Mutational analysis of a nanobody against a GHMP kinase C-terminal domain-containing protein

The starting design was a 117-residue nanobody (VHH) that lay across a largely helical face of its target, a GHMP kinase C-terminal domain-containing protein from Chloroflexota, using all three CDRs and part of the framework. Every structure and binding outcome described here was computed, not measured. Residues are numbered sequentially along each chain, not by an antibody scheme.

Target sequence: MTLVIGDTGIASPTSVTVGDVRRGWQAEPQRYETIFDAVGRIVYAARDAVQSGDVAALGRLMDENHALLHEMGVSSVELDRLCAAARQAGALGAKLSGGGRGGNMIALAREAEVESVEQALTAAGARRVVTTVVEPKQN

Starting design: EVQLVESGGGLVQPGGSLRLSCAASGGTFDFNFMGWFRQAPGKEREFVAAILLDGGPTAYADSVKGRFTISADNSKNTAYLQMNSLKPEDTAVYYCAKIDLFLDADWGQGTLVTVSS

This is the structural model for those sequences.
């Protein structure tokens, strides 16, 4: 499977968003119960999709994950724009990434759509776009 | 690389109590959620309880409210689940999770809780 990585060039320190998450959780505890239920279901379904090679299902689970992150207030206008642009260009799914220094999103794409997704991310304001092929087994 | 060490599972009679522990080590110890999920045979993994490790808010599934209490020791990156008034329907493998603000989770291998006469 192929990942297209968009970098906003904006480092988002996690401490900036923790206060918003704390306040939201305290105000609406049941909303976070629903979010954590979704986390459990997404992890279960993602394991199944990887084992069966169902990349379309994996893409949909990535979108669902990003929607939860947006609901929690941990996304940004820039990251939401990049994810939407990737989906409109044919990505199977897109979500912000917690890896590295923050400020990144990842999109899952079939080989045929990779160039379209790369161009869409650049047009949507990504400062850097990197593509990598990820396989379940690397031998 | 995050490692989660779970303990405290076992066999208990209905109405009994157990205390589960989950210690996280390795990786980054930024603000994170620690949580407990459970999975009965043939069922989906379901949420039980979560806590923000800086001593922040907690959340519980409706099925355990009033019976289970999650707590944390931030100096040890450890979450605890006090389970009181246990019922046969609480029988499951209990998984600890460390969940970051991006909802990426690291999971323990699980500890079995059996509630039976």
């Amino acid at each position: 499977m192929t990942l297209v990585i968009g970098d906003t060039g904006i480092a988002s320190p996690t401490s900036v968003t923790v206060g918003d998450v704390r306040r939201g959780w305290q105000a609406e505890p049941q909303r976070y119960e629903t979010i954590f239920d979704a986390v459990g279901r997404i992890v279960y379904a993602a394991r199944d999709a990887v084992q069966s090679g169902d990349v379309a299902a994996l893409g949909r689970l990535m979108d669902e994950n990003h929607a939860l992150l947006h609901e929690m207030g941990v996304s940004s206008v820039e990251l939401d724009r990049l994810c939407a642009a990737a989906r409109q260009a044919g990505a199977l799914g897109a979500k912000l990434s917690g890896g590295g220094r923050g400020g990144n999103m990842i999109a899952l794409a079939r080989e045929a759509e990779v160039e379209s997704v790369e161009q869409a991310l650049t047009a949507a304001g990504a400062r850097r776009v990197v593509t990598t092929v990820v396989e379940p087994k690397q031998n | 690389e995050v490692q989660l060490v779970e303990s405290g599972g076992g066999l208990v009679q209905p109405g009994g109590s157990l205390r589960l522990s989950c210690a996280a080590s390795g990786g980054t110890f930024d603000f994170n959620f620690m949580g407990w999920f459970r999975q009965a045979p043939g069922k989906e993994r379901e949420f039980v309880a979560a806590i923000l490790l800086d001593g922040g808010p907690t959340a519980y599934a409706d099925s355990v409210k009033g019976r289970f209490t999650i707590s944390a020791d931030n100096s040890k990156n450890t979450a605890y689940l006090q389970m009181n008034s246990l019922k046969p329907e609480d029988t499951a493998v209990y998984y600890c999770a460390k969940i970051d603000l991006f909802l990426d989770a690291d999971w323990g291998q699980g500890t079995l809780v059996t509630v039976s006469s």

At the center of the interface, binder F33 contacted target V21, W25, F36 and M72, while binder A50, L52, P57 and A59 surrounded target W25. In CDR3, F102 rested against target L96 and G98, and L103 against target V39, L68, L69 and M72. Binder D54, K65 and D104 formed salt bridges with target R22, E33 and K95, respectively. Each variant was made from the running best and compared with it.

The first variant was A50S + F102M. Binder A50, in CDR2, had touched target W25 and F36, and F102 had touched target L96 and G98. Predicted affinity decreased. M102 kept both partners, but S50 had no stable contact and the binder shifted. A hydroxyl may have suited the aromatic patch less well than a methyl group, although the two mutations were not separated.

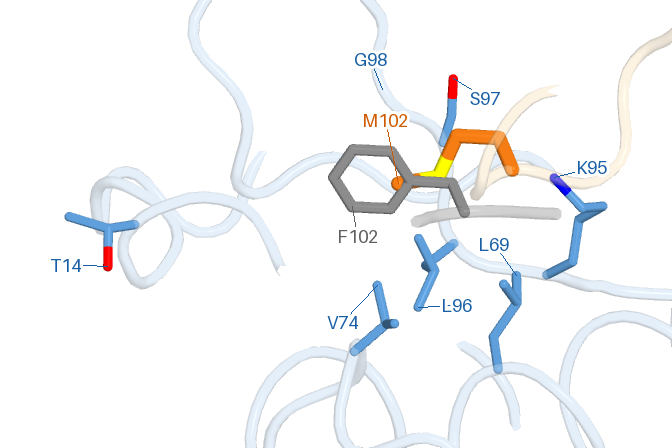
F102M near target L96 and G98, with the old side chain in gray, the new one in orange and target residues in blue. Here and below, any dashes link polar atoms that lie close in one sampled model; the text counts only contacts that most of the models share.

F33E placed an acid in CDR1, where the phenylalanine had contacted target V21, W25, F36 and M72. The calculation strongly disfavored it. No reliable binding mode emerged, probably because a carboxylate is costly to remove from water and bury among nonpolar side chains.

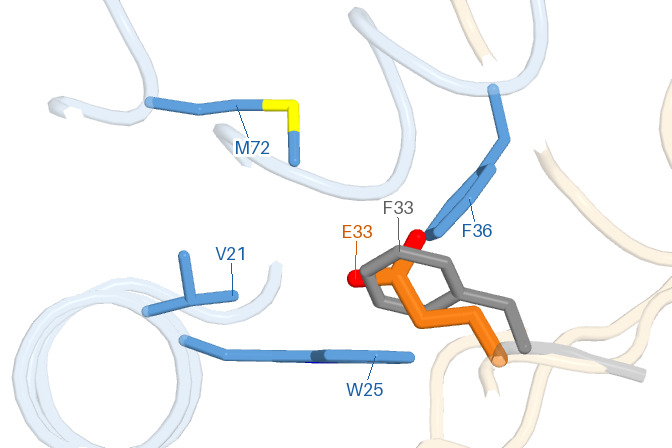
F33E superimposed on the earlier pose, with target V21, W25, F36 and M72.

A50P + I51G altered adjacent CDR2 residues, of which A50 had lain against target W25 and F36 and I51 had only grazed W25. The pair was predicted to be severely damaging. The complex could not be modelled with confidence. Proline restricts the backbone and glycine loosens it, so either could have distorted the base of the loop.

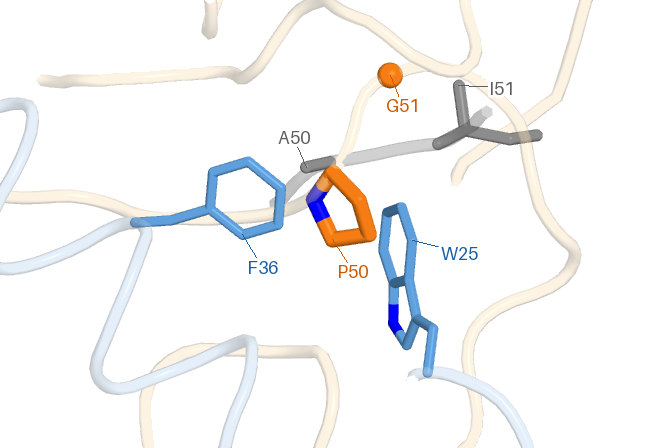
A50P + I51G superimposed on the earlier pose, with target W25 and F36.

P57S + L101H replaced a CDR2 proline that touched target W25 and Q26 and a CDR3 leucine that touched target V18. Predicted binding was weaker. S57 only brushed the proline's partners, whereas H101 reached target T14, T17 and V18. Looser CDR2 packing or a polar ring beside the valine could have been responsible.

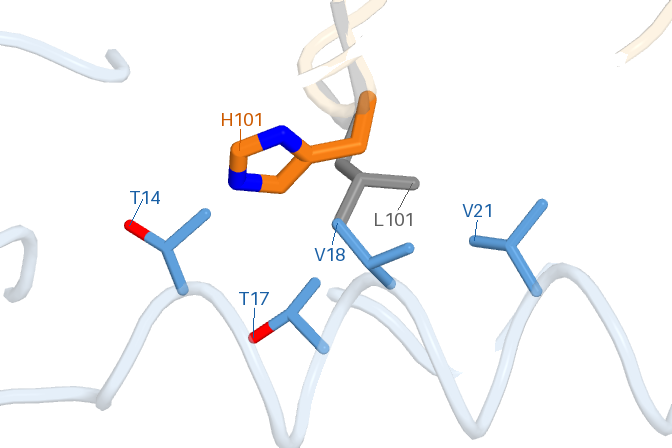
L101H with target T14, T17, V18 and V21.

G56A added a methyl group to a CDR2 glycine that had made marginal contact with target R22. It was predicted to be tolerated, with essentially no change, and the starting design remained the running best. A56 had no consistent partner, which suggested a peripheral position.

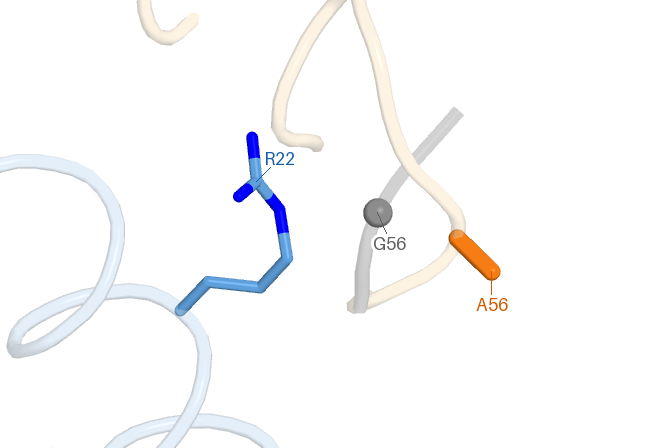
G56A with target R22.

P57N exchanged the proline beside target W25 and Q26 for an amide side chain. Predicted affinity increased, and this variant became the running best. N57 still packed against target W25, although binder A50 no longer did. These contacts did not explain the gain.

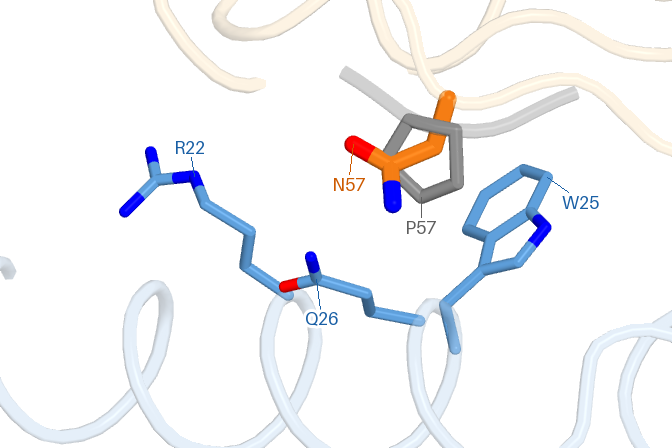
P57N with target R22, W25 and Q26.

With N57 in place, F102L substituted an aliphatic side chain for the CDR3 ring that rested on target L96 and G98. Predicted binding was about the same, and the mutation was not carried forward. L102 contacted target L96, S97 and G98, implying that this site did not require an aromatic ring.

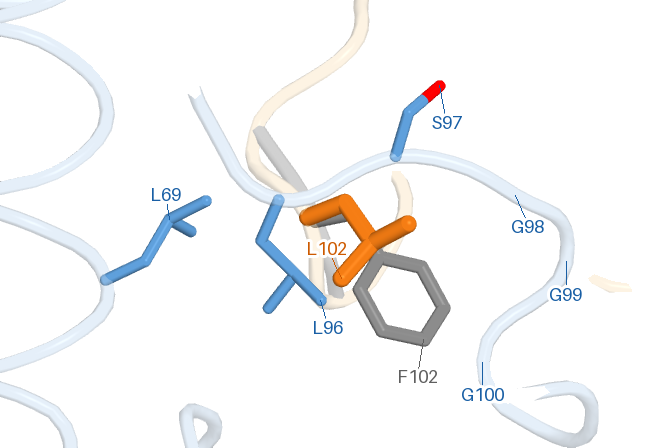
F102L with target L96, S97 and G98.

A50Q introduced a longer, polar side chain at a CDR2 position that now touched only target F36. The calculation favored it, making A50Q + P57N the running best. Q50 hydrogen-bonded to the backbone of target F36 and G40, and the binder shifted. In CDR1, D30 gained target V18 and F31 gained target V21 and R22, while F33 left target V21, W25 and M72. The benefit probably reflected both the new polar anchor and this rearrangement.

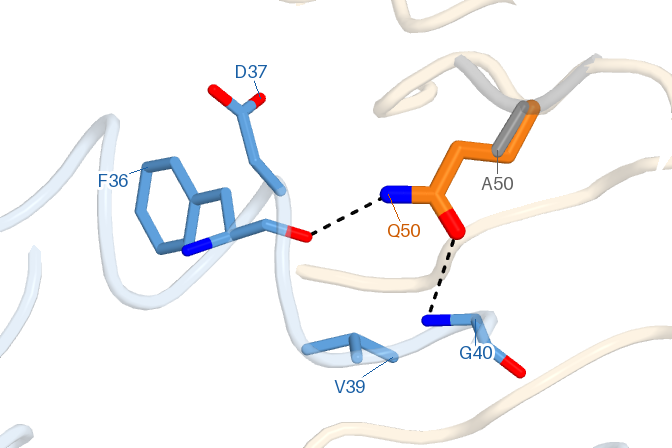
A50Q with target F36 and G40, the previous binder superimposed on the new pose.

Q50L replaced the amide that bonded to the backbone of target F36 and G40 with a hydrocarbon of similar size. This variant was inferior by the score. L50 packed against target F36, and the binder moved again, giving up the contacts that D30 and F31 had just gained. Glutamine therefore seemed to contribute through hydrogen bonding more than through bulk.

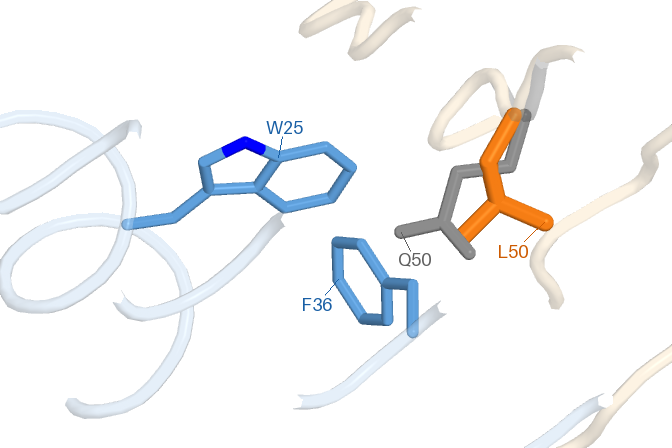
Q50L with target W25 and F36, the previous binder superimposed on the new pose.

F31Y + F102M changed CDR1 and CDR3 together. In the running best, F31 sat among target V18, V21, R22, W25 and F36, while F102 touched target V74, L96 and G98 and made a backbone hydrogen bond to target K95. Predicted affinity decreased sharply. The binder could not be placed with confidence. The tyrosine hydroxyl may have fitted poorly in the largely nonpolar site, but methionine, also present in an earlier disfavored pair, could have contributed.

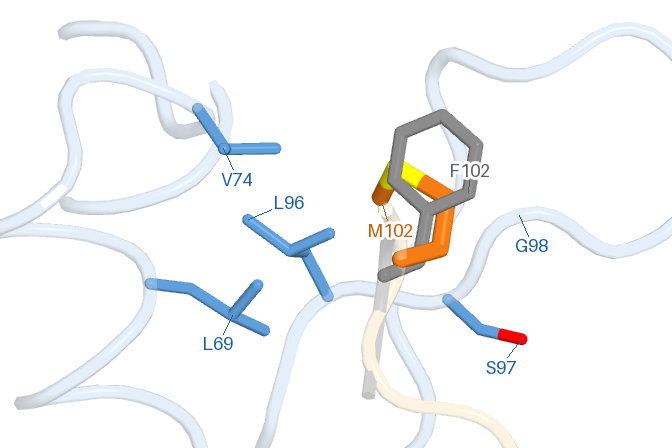
F102M superimposed on the earlier pose, with target V74, L96 and G98.

D100S + F102S put two serines into CDR3, where D100 had lacked a stable partner and F102 had lain against target V74, L96 and G98. The variant was superior by the score and became the running best. S102 kept the backbone hydrogen bond to target K95 and added a bond to the backbone of target G98, while S100 made no steady contact. The pose shifted, moving binder F33 from target F36 onto G40 and V43. A small hydroxyl side chain may suit the accessible backbone of this glycine-rich target loop, though removing the charge at position 100 could also have helped.

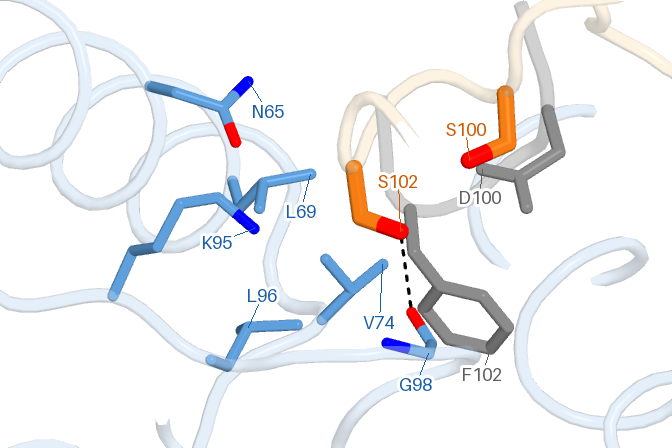
D100S + F102S with target N65, K95, L96 and G98.

F31T + S102Y removed the ring seated among target V18, V21, R22, W25 and F36 and enlarged the serine bonded to target K95 and G98. Predicted binding was much weaker. The binder adopted a different pose, in which T31 had no lasting contact and Y102 lay against target V74, L96 and G98. Threonine was probably too small to fill the phenylalanine's site, and the loss of the serine's hydrogen bonds may have added to the cost.

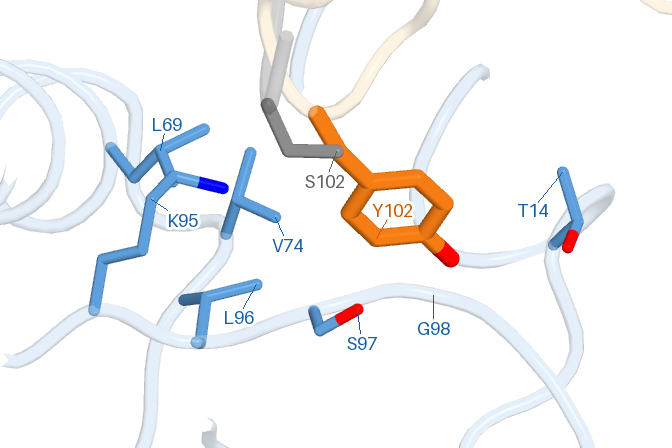
S102Y with target V74, K95, L96 and G98.

L52G + S102A trimmed the CDR2 leucine that contacted target F36 and the serine that bonded to target K95 and G98. The calculation strongly disfavored the pair. No dependable pose was obtained. Glycine removed a hydrophobic side chain and alanine removed a hydroxyl, and either loss might have destabilized the interface.

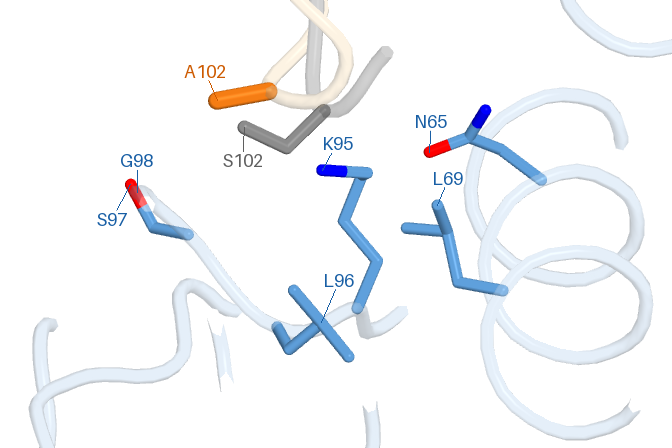
S102A with target K95, L96, S97 and G98.

Q50N + N57K altered both CDR2 amides. By this stage Q50 bonded to the backbone of target G40, and N57 bonded to target D37 and the backbone of target E33. The combination was predicted to be highly damaging. It yielded no confidently modelled complex. Asparagine may have been too short to reach from position 50, and lysine, despite the nearby acids, may not have reproduced the amide's bonding geometry.

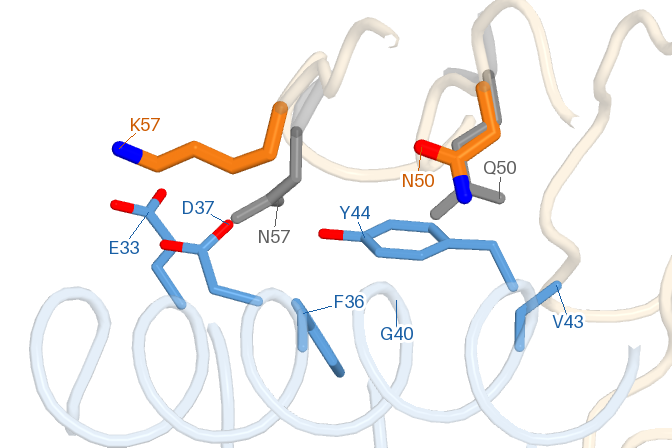
Q50N + N57K superimposed on the earlier pose, with target E33, D37 and G40.

Q50A + N57P restored the starting residues in place of the amides bonded to target G40, E33 and D37, while keeping both CDR3 serines. Predicted affinity decreased greatly. In a different pose, A50 returned to target W25 and F36, and P57 to target W25 and Q26. The amides, taken together, thus appeared to hold an arrangement that the serines could not maintain alone.

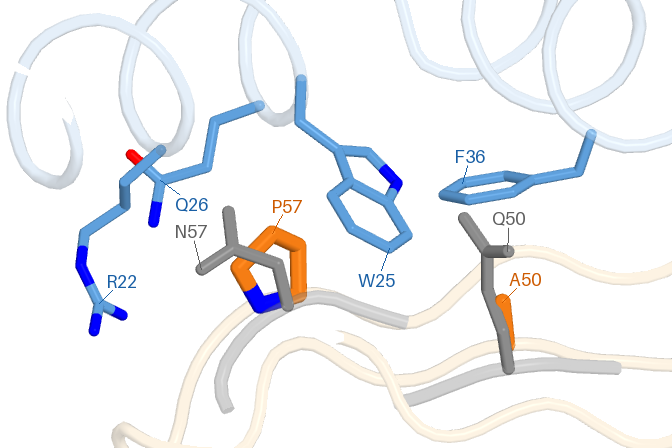
Q50A + N57P with target W25, Q26 and F36, the previous binder superimposed on the new pose.

F33L put a smaller hydrophobic residue in place of the CDR1 ring that now lay over target V39, G40 and V43. Predicted binding was weaker. The binder settled differently, with L33 against target W25 and F36. A flat ring may have covered the shallow surface around target G40 better than a branched side chain could.

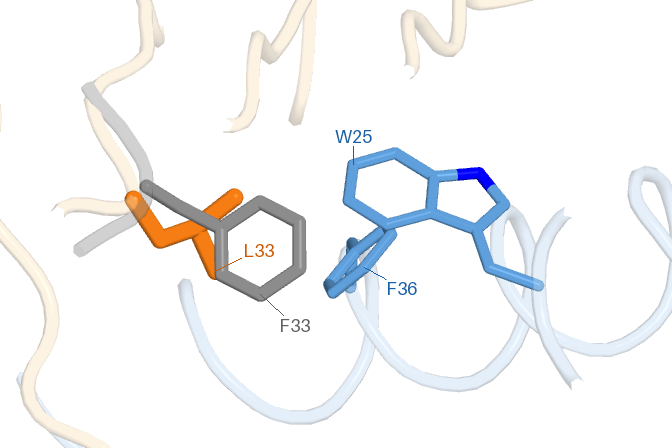
F33L with target W25 and F36, the previous binder superimposed on the new pose.

The best design overall was A50Q + P57N + D100S + F102S. It was far superior to the starting design by the score, and its interface was predicted with confidence.

Final design: EVQLVESGGGLVQPGGSLRLSCAASGGTFDFNFMGWFRQAPGKEREFVAQILLDGGNTAYADSVKGRFTISADNSKNTAYLQMNSLKPEDTAVYYCAKISLSLDADWGQGTLVTVSS

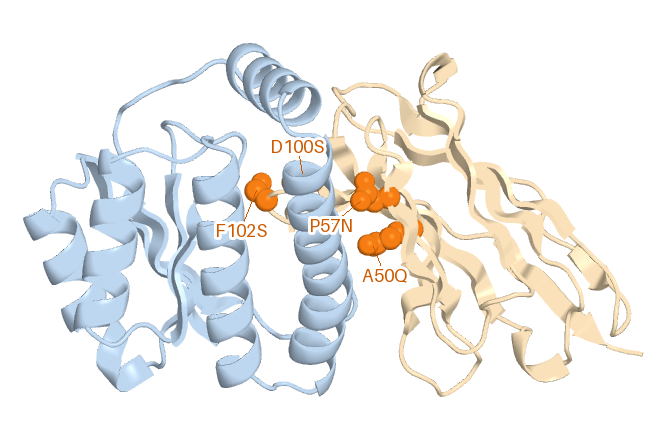
The final complex, with the target in pale blue, the binder in pale orange and side chains that differ from the start as orange spheres.

Against this target, the predictions favored hydrophobic packing on the helices combined with well-placed hydrogen bonds. Binder F31 filled the site formed by target V18, V21, R22, W25 and F36, and binder F33 covered target V39, G40 and V43. Binder L52, I99, L101 and L103 extended the nonpolar surface, and binder D30 and D54 formed salt bridges with target R22. The favored polar anchors were neutral: glutamine at binder position 50 for the backbone of target G40, asparagine at 57 for target E33 and D37, and serine at 102, introduced together with serine at 100, for target K95 and G98.

The predictions argued against an acid or a smaller aliphatic residue at binder position 33, and against alanine or leucine in place of Q50. On the less direct evidence of paired mutations, they also argued against replacing binder F31 with tyrosine or threonine, placing proline or glycine at positions 50 to 52, and giving up the hydrogen-bonding side chains N57 and S102.